Researcher: The surface this nanobody covers is a largely hydrophobic patch of strands and neighbouring loops on a cupin-superfamily mannose-6-phosphate isomerase from Bacteroidota.

The target is: MVEINNALEIIENLPPDNIMNQKVSFLTGDENASLFIIELNYNQSLPPHYHTKDIEIYYILSGQGTITTKFYSQEKNTDQLSQPVKKGDSFTIHPFQIHQISNQYSETLQILALAPSSHNGTDRHFAEL

The starting nanobody, numbered sequentially rather than by an antibody scheme, is: DVQLVESGGGVVQPGGSLRLSCVASGYDSRHYDMGWYRQAPGKEREKVAHINVIFGTGYADSAKGRFTISRDESKNTVYLQMNSLRPEDTAAYYCRAEYNVHKVDYWGQGTLVTVSS

This is the structural model for those sequences.
Amino acid sequence: MVEINNALEIIENLPPDNIMNQKVSFLTGDENASLFIIELNYNQSLPPHYHTKDIEIYYILSGQGTITTKFYSQEKNTDQLSQPVKKGDSFTIHPFQIHQISNQYSETLQILALAPSSHNGTDRHFAEL
Amino acid sequence: DVQLVESGGGVVQPGGSLRLSCVASGYDSRHYDMGWYRQAPGKEREKVAHINVIFGTGYADSAKGRFTISRDESKNTVYLQMNSLRPEDTAAYYCRAEYNVHKVDYWGQGTLVTVSS
Repeated sequence: MVEINNALEIIENLPPDNIMNQKVSFLTGDENASLFIIELNYNQSLPPHYHTKDIEIYYILSGQGTITTKFYSQEKNTDQLSQPVKKGDSFTIHPFQIHQISNQYSETLQILALAPSSHNGTDRHFAEL
Repeated sequence: DVQLVESGGGVVQPGGSLRLSCVASGYDSRHYDMGWYRQAPGKEREKVAHINVIFGTGYADSAKGRFTISRDESKNTVYLQMNSLRPEDTAAYYCRAEYNVHKVDYWGQGTLVTVSS
């Protein structure tokens, strides 16, 4: 028997939180691969960060936004790139890619993210863009 | 079941600092948001800080710039670093673990912080 979790039901039913500006929830998986739903409203973004191992996959479930990336380097500043994303888009974040997903539009942006669980723990390194 | 044990409270002078710890057992950090709440005498309990399952953080206006929540997954511990403490920060401080998939949450027993002028 498998446990079945509906991302839209979970995110819709998250309690209001007057100090958190973003809705995020674990959906399913294990330490090797975990799936999360992330909801960003107007003018919200995730903090920029990178990972040192393994990839992370994003899928845009609804809305539109911007993915901003920059290669991490201790020795020099590297070029920043911003790319529009919309419903149905998917992309891969590679090790040492600093990334930030953001929503500049009034429509809510909902994103599925798949990564090893370490990407939300010991292998999550905050960085400036 | 998740069990949470807070520590690190005490008596400090205004402007001082304290670091609260919340040690969890039976805890899978992938599944739980964590928060710090406080309750001053004669007041309702209020959330002061929150850290979600992807390490996103948020703070009450009264805590912004002075308090920092963090999580050490290897020790199953959540911290609240409190700097520039004021007498109005005097309260019992509680950590809370929220399992959003099943709407279950757990509370610690609390640790007392007193800021005396």

What holds them together?

Modeller: Every structure and binding outcome here is computed, not measured. The binder's CDR2 lies against target M20, V24, F36 and N120, its CDR1 and CDR3 meet at target F26, and its framework K47 forms a salt bridge with target D17.

Researcher: Binder K103, in CDR3, only grazes target N13. Is K103Y a predicted improvement or a regression?

Modeller: A large regression, with no reliable placement of the binder. A bulky ring may fit this edge poorly, but there are no contacts to confirm that.

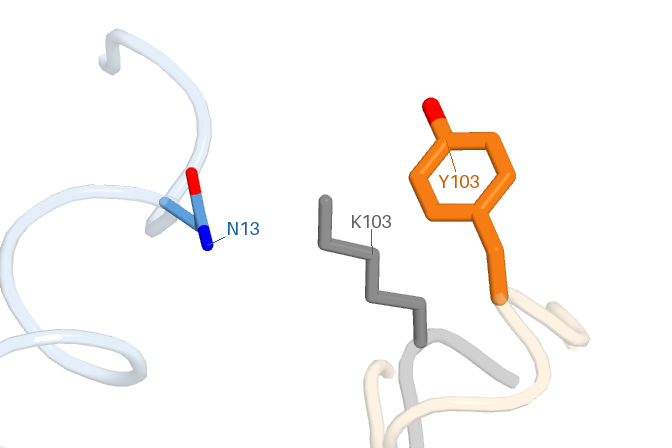
K103Y is overlaid on the earlier pose near target N13, with the old side chain gray, the new one orange and the target blue. Throughout, dashed lines are the polar contacts of just the one model drawn; the text counts only contacts that most of the models share.

Researcher: Binder H31, in CDR1, rests on target F26. What is the expected effect of H31W?

Modeller: Essentially none. Tryptophan keeps F26 and reaches target D30 and S117, but binder I54 loses its backbone hydrogen bond to target R124. Gains and losses may cancel.

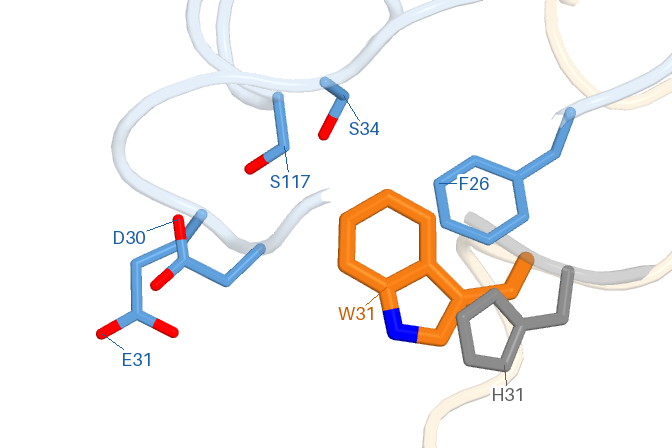
H31W is shown with target F26, D30 and S117.

Researcher: In R30T+Y59L, CDR1's R30 lies against target D30 and S117, while CDR2's Y59 skims target I19. Stronger or weaker?

Modeller: Predicted binding stays about the same. T30 trades D30 for target N120, L59 remains peripheral, and CDR2 contacts reshuffle. Neither original side chain seems essential, so far as a paired change can tell.

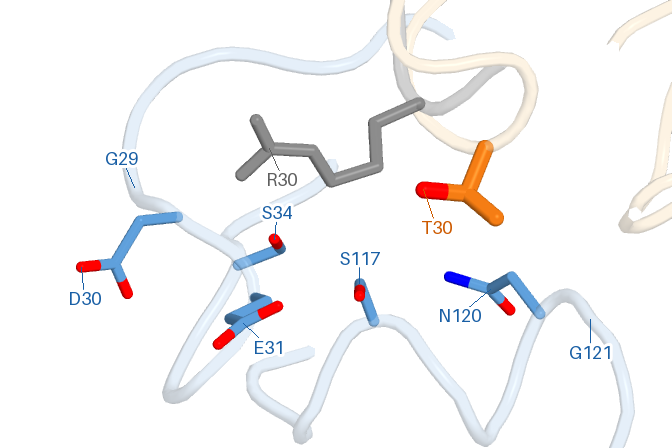
R30T is shown with target D30, S117 and N120.

Researcher: Binder T57, in CDR2, hardly reaches target M20. Does T57Y improve on the starting design?

Modeller: It is predicted to perform on par. Tyrosine gets no more purchase on M20, so its extra surface probably goes unused.

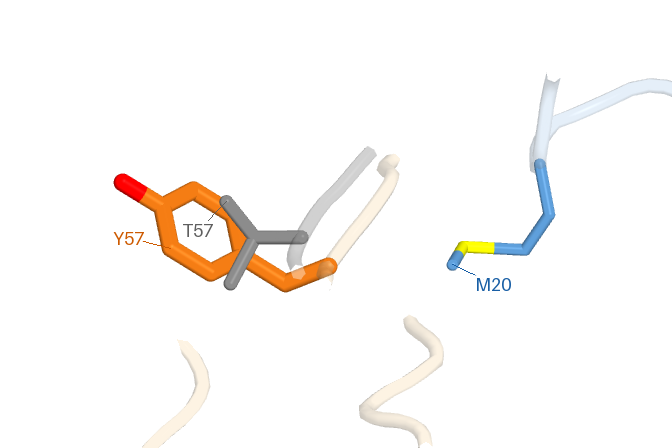
T57Y is shown beside target M20.

Researcher: What should I expect from G56M+Y59F? Both CDR2 residues make only glancing contact, G56 with target M20 and Y59 with target I19.

Modeller: The pair is expected to enhance binding and becomes the working design. M56 reaches target Q22, L46 and P47, while F59 stays marginal. A flexible, nonpolar methionine plausibly covers surface that glycine leaves bare, although neither mutation appears alone.

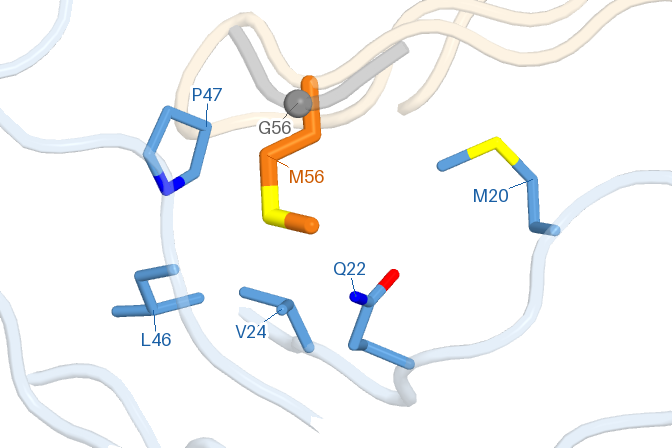
G56M is shown with target Q22, L46 and P47.

Researcher: Binder H31 still leans on target F26. Does H31P strengthen or weaken binding?

Modeller: It is predicted to strengthen it, and joins the working design. Proline touches the same F26, so the contacts alone don't explain the gain. Its ring restricts the backbone and may hold CDR1 in a suitable shape.

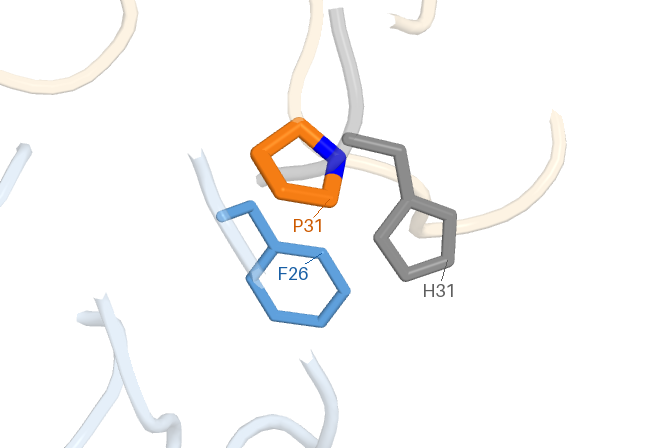
H31P is shown against target F26.

Researcher: Is P31I, replacing that proline against target F26, an improvement or a regression?

Modeller: A predicted regression. Isoleucine also meets F26, which suggests that proline's shape or rigidity matters more than simply being nonpolar.

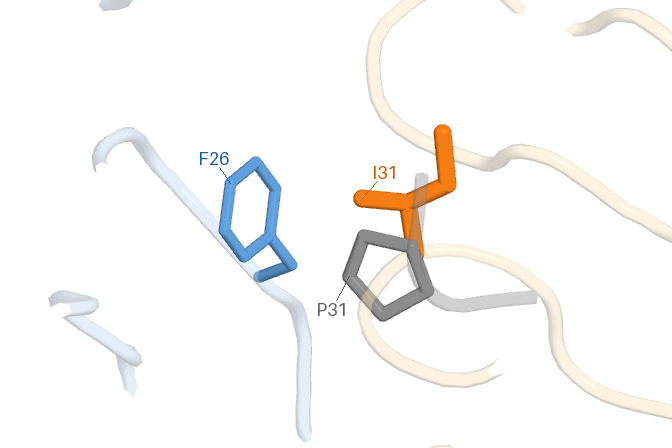
P31I is shown against target F26.

Researcher: Binder T57 remains at the fringe of target M20. What does T57Y do in the current working design?

Modeller: Here it is expected to diminish binding. Tyrosine again gains little from M20, and binder H50 loses contact with target I19. A mutation that is neutral in one background can evidently cost something in another.

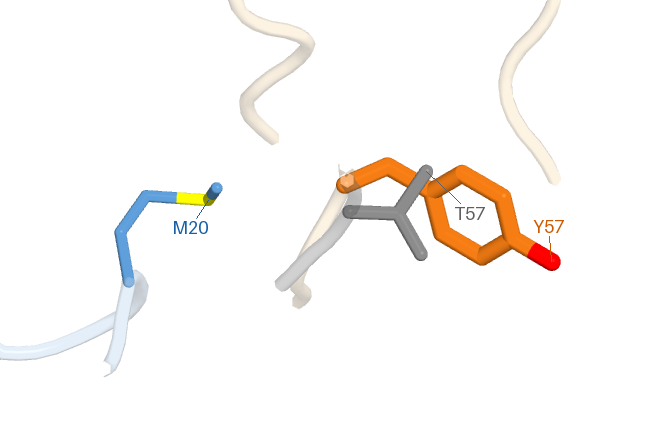
T57Y is shown near target M20.

Researcher: Binder V53, in CDR2, sits on target F36, and F59 just brushes target I19. Is V53Y+F59W stronger or weaker?

Modeller: It is predicted to be much weaker. Y53 adds target S25, F26 and N120, including a hydrogen bond to the F26 backbone, while W59 stays peripheral. However, binder I54 loses target F36 and L46, and binder F55 loses N120. The tyrosine may be crowding its neighbours out, though W59 could contribute.

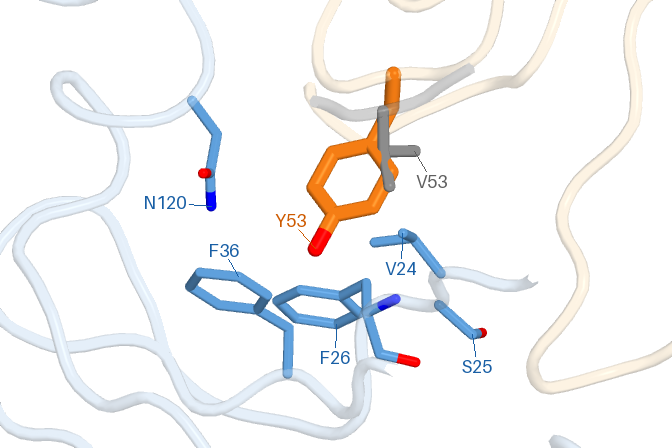
V53Y is shown with target S25, F26, F36 and N120.

Researcher: CDR2's N52 lies against target M20. How does N52D compare with the working design?

Modeller: It is a predicted regression. The contact survives, but placing a charge against nonpolar methionine probably costs more in lost hydration than a neutral amide does.

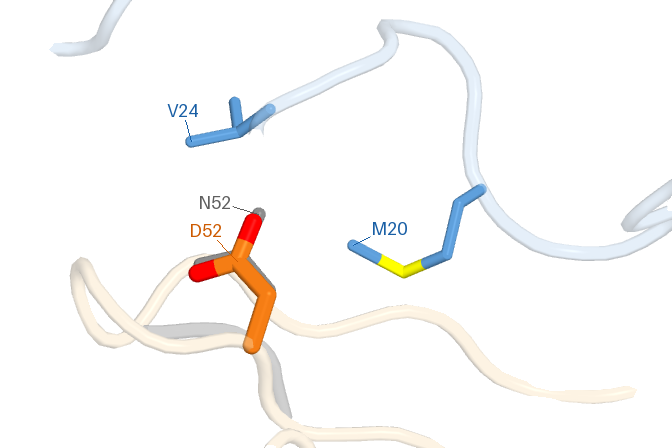
N52D is shown with target M20 and V24.

Researcher: With V53 on target F36 and CDR3's N100 on target L14, what is expected of V53I+N100S?

Modeller: It is expected to diminish binding sharply. I53 spreads onto target V24 and S25, and S100 gives up L14 for a hydrogen bond to S25. Binder I54 again loses F36, while binder Y99 and V101 lose target F26 and N5, respectively. Crowding at 53 is plausible, but the two effects can't be separated.

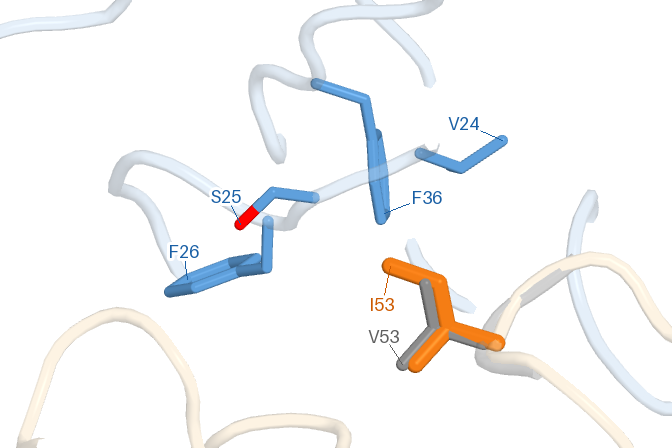
V53I is shown with target V24, S25 and F36.

Researcher: V53I+G58V changes that same valine on target F36, plus a CDR2 glycine that skirts target I19 and M20. Which way does it go?

Modeller: Predicted binding is far weaker, and no dependable arrangement emerges. Either added bulk at 53 or a branched residue replacing flexible glycine might distort CDR2.

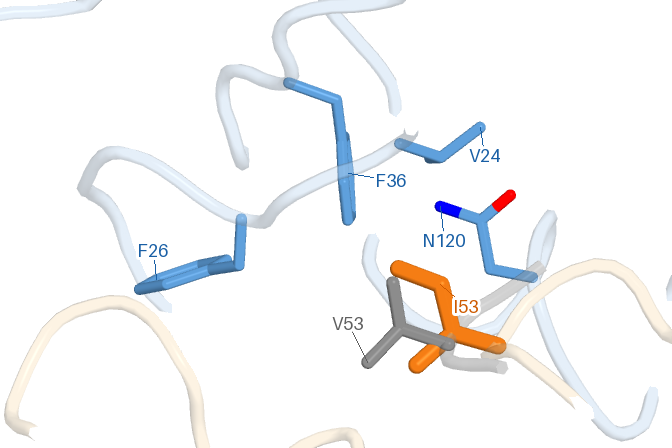
V53I is shown with target V24, F26, F36 and N120.

Researcher: In G58N+Y99H, G58 has that slight contact with target I19 and M20, and CDR3's Y99 rests on target F26. Improvement or regression?

Modeller: A large predicted regression, with the binder's position left uncertain. Position 58 may need glycine's freedom, or histidine may cover F26 less well than tyrosine.

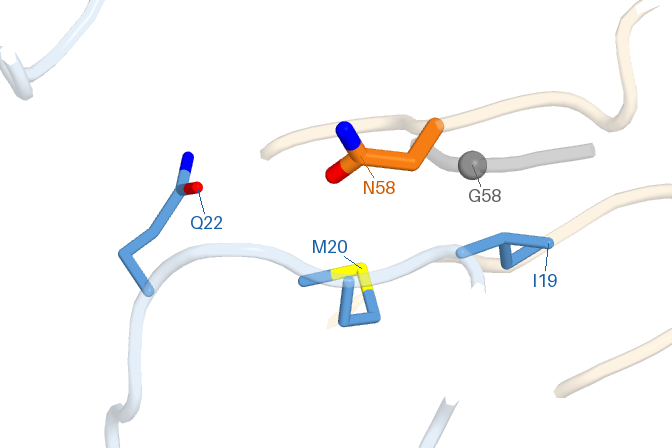
G58N is shown with target I19, M20 and Q22.

Researcher: What is the expected effect of P31Y+F59L, given P31 on target F26 and F59 at the edge of target I19?

Modeller: It is expected to diminish binding. Y31 keeps F26 and L59 remains marginal, so the contacts reveal little. Losing proline's constraint would fit the isoleucine result, although position 59 changes too.

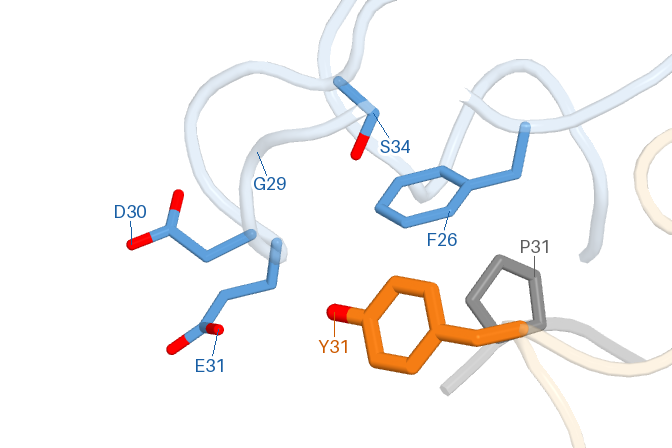
P31Y is shown with target F26 and nearby D30 and S34.

Researcher: CDR2's H50 contacts target I19 and M20, and CDR3's V101 nestles among target N5, I10, F26 and L27. Does H50Y+V101M strengthen or weaken binding?

Modeller: It is predicted to weaken it greatly, leaving no trustworthy model of the complex. Both mutations enlarge residues already in contact, so overfilling either site is possible.

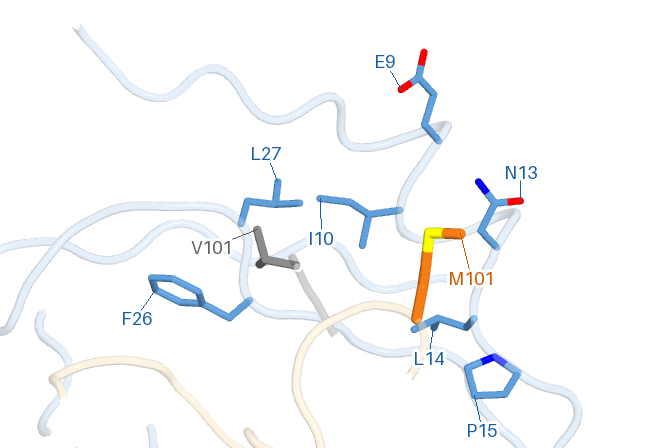
V101M is overlaid on the earlier pose with target I10, F26 and L27.

Researcher: In CDR3, N100 lies on target L14 and K103 scarcely meets target N13. Is N100T+K103Q an improvement or a regression?

Modeller: A predicted improvement, and it becomes the working design. T100 keeps L14 and hydrogen-bonds to target S25, while Q103 hydrogen-bonds to the N13 backbone. Serine at 100 also bonded to S25 but lost L14, so threonine's methyl group may let it do both jobs. The gain belongs to the pair, since neither is isolated.

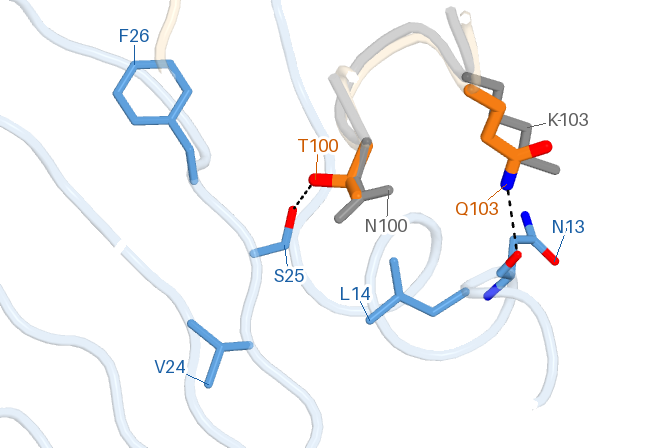
N100T+K103Q is shown with target N13, L14 and S25.

Researcher: Which design is best overall?

Modeller: The one carrying H31P+G56M+Y59F+N100T+K103Q. It is predicted to bind far better than the start, with moderate confidence in the modelled interface.

Its sequence is: DVQLVESGGGVVQPGGSLRLSCVASGYDSRPYDMGWYRQAPGKEREKVAHINVIFMTGFADSAKGRFTISRDESKNTVYLQMNSLRPEDTAAYYCRAEYTVHQVDYWGQGTLVTVSS

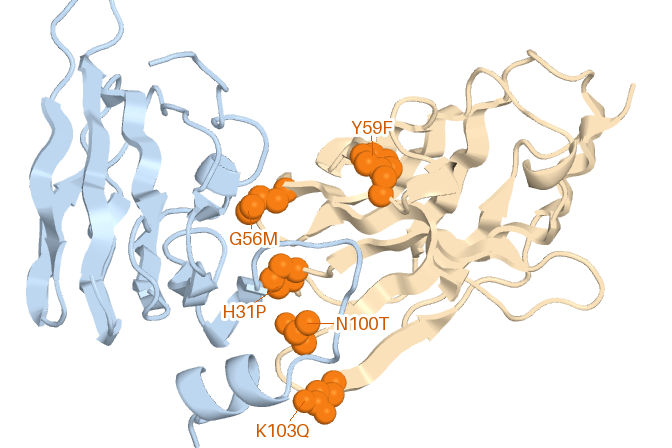
The final complex has the target in pale blue, the binder in pale orange and the side chains that differ from the start as orange spheres.

Researcher: What does this target want from a binder?

Modeller: The predictions favor close-fitting, mostly nonpolar side chains at the centre. Binder P31, Y99 and V101 gather around target F26, with proline preferred at 31. Compact V53 and its neighbour I54 share target F36, binder F55 covers target N120 and G121, and a long, flexible M56 reaches target L46 and P47. Target M20 suits the binder's H50 and neutral N52.

Around the edge, they favor polar partners: binder K47 for target D17, T100 for S25, H102 for E3 and Q103 for the N13 backbone.

They disfavor aspartate at binder position 52 and tyrosine at 103, and tyrosine at 57 brings no benefit. Enlarging 50, 53 or 101, or replacing G58 or Y99, also looks risky, though that evidence comes only from paired mutations. Extra contacts seem worthwhile only when the neighbouring residues keep theirs.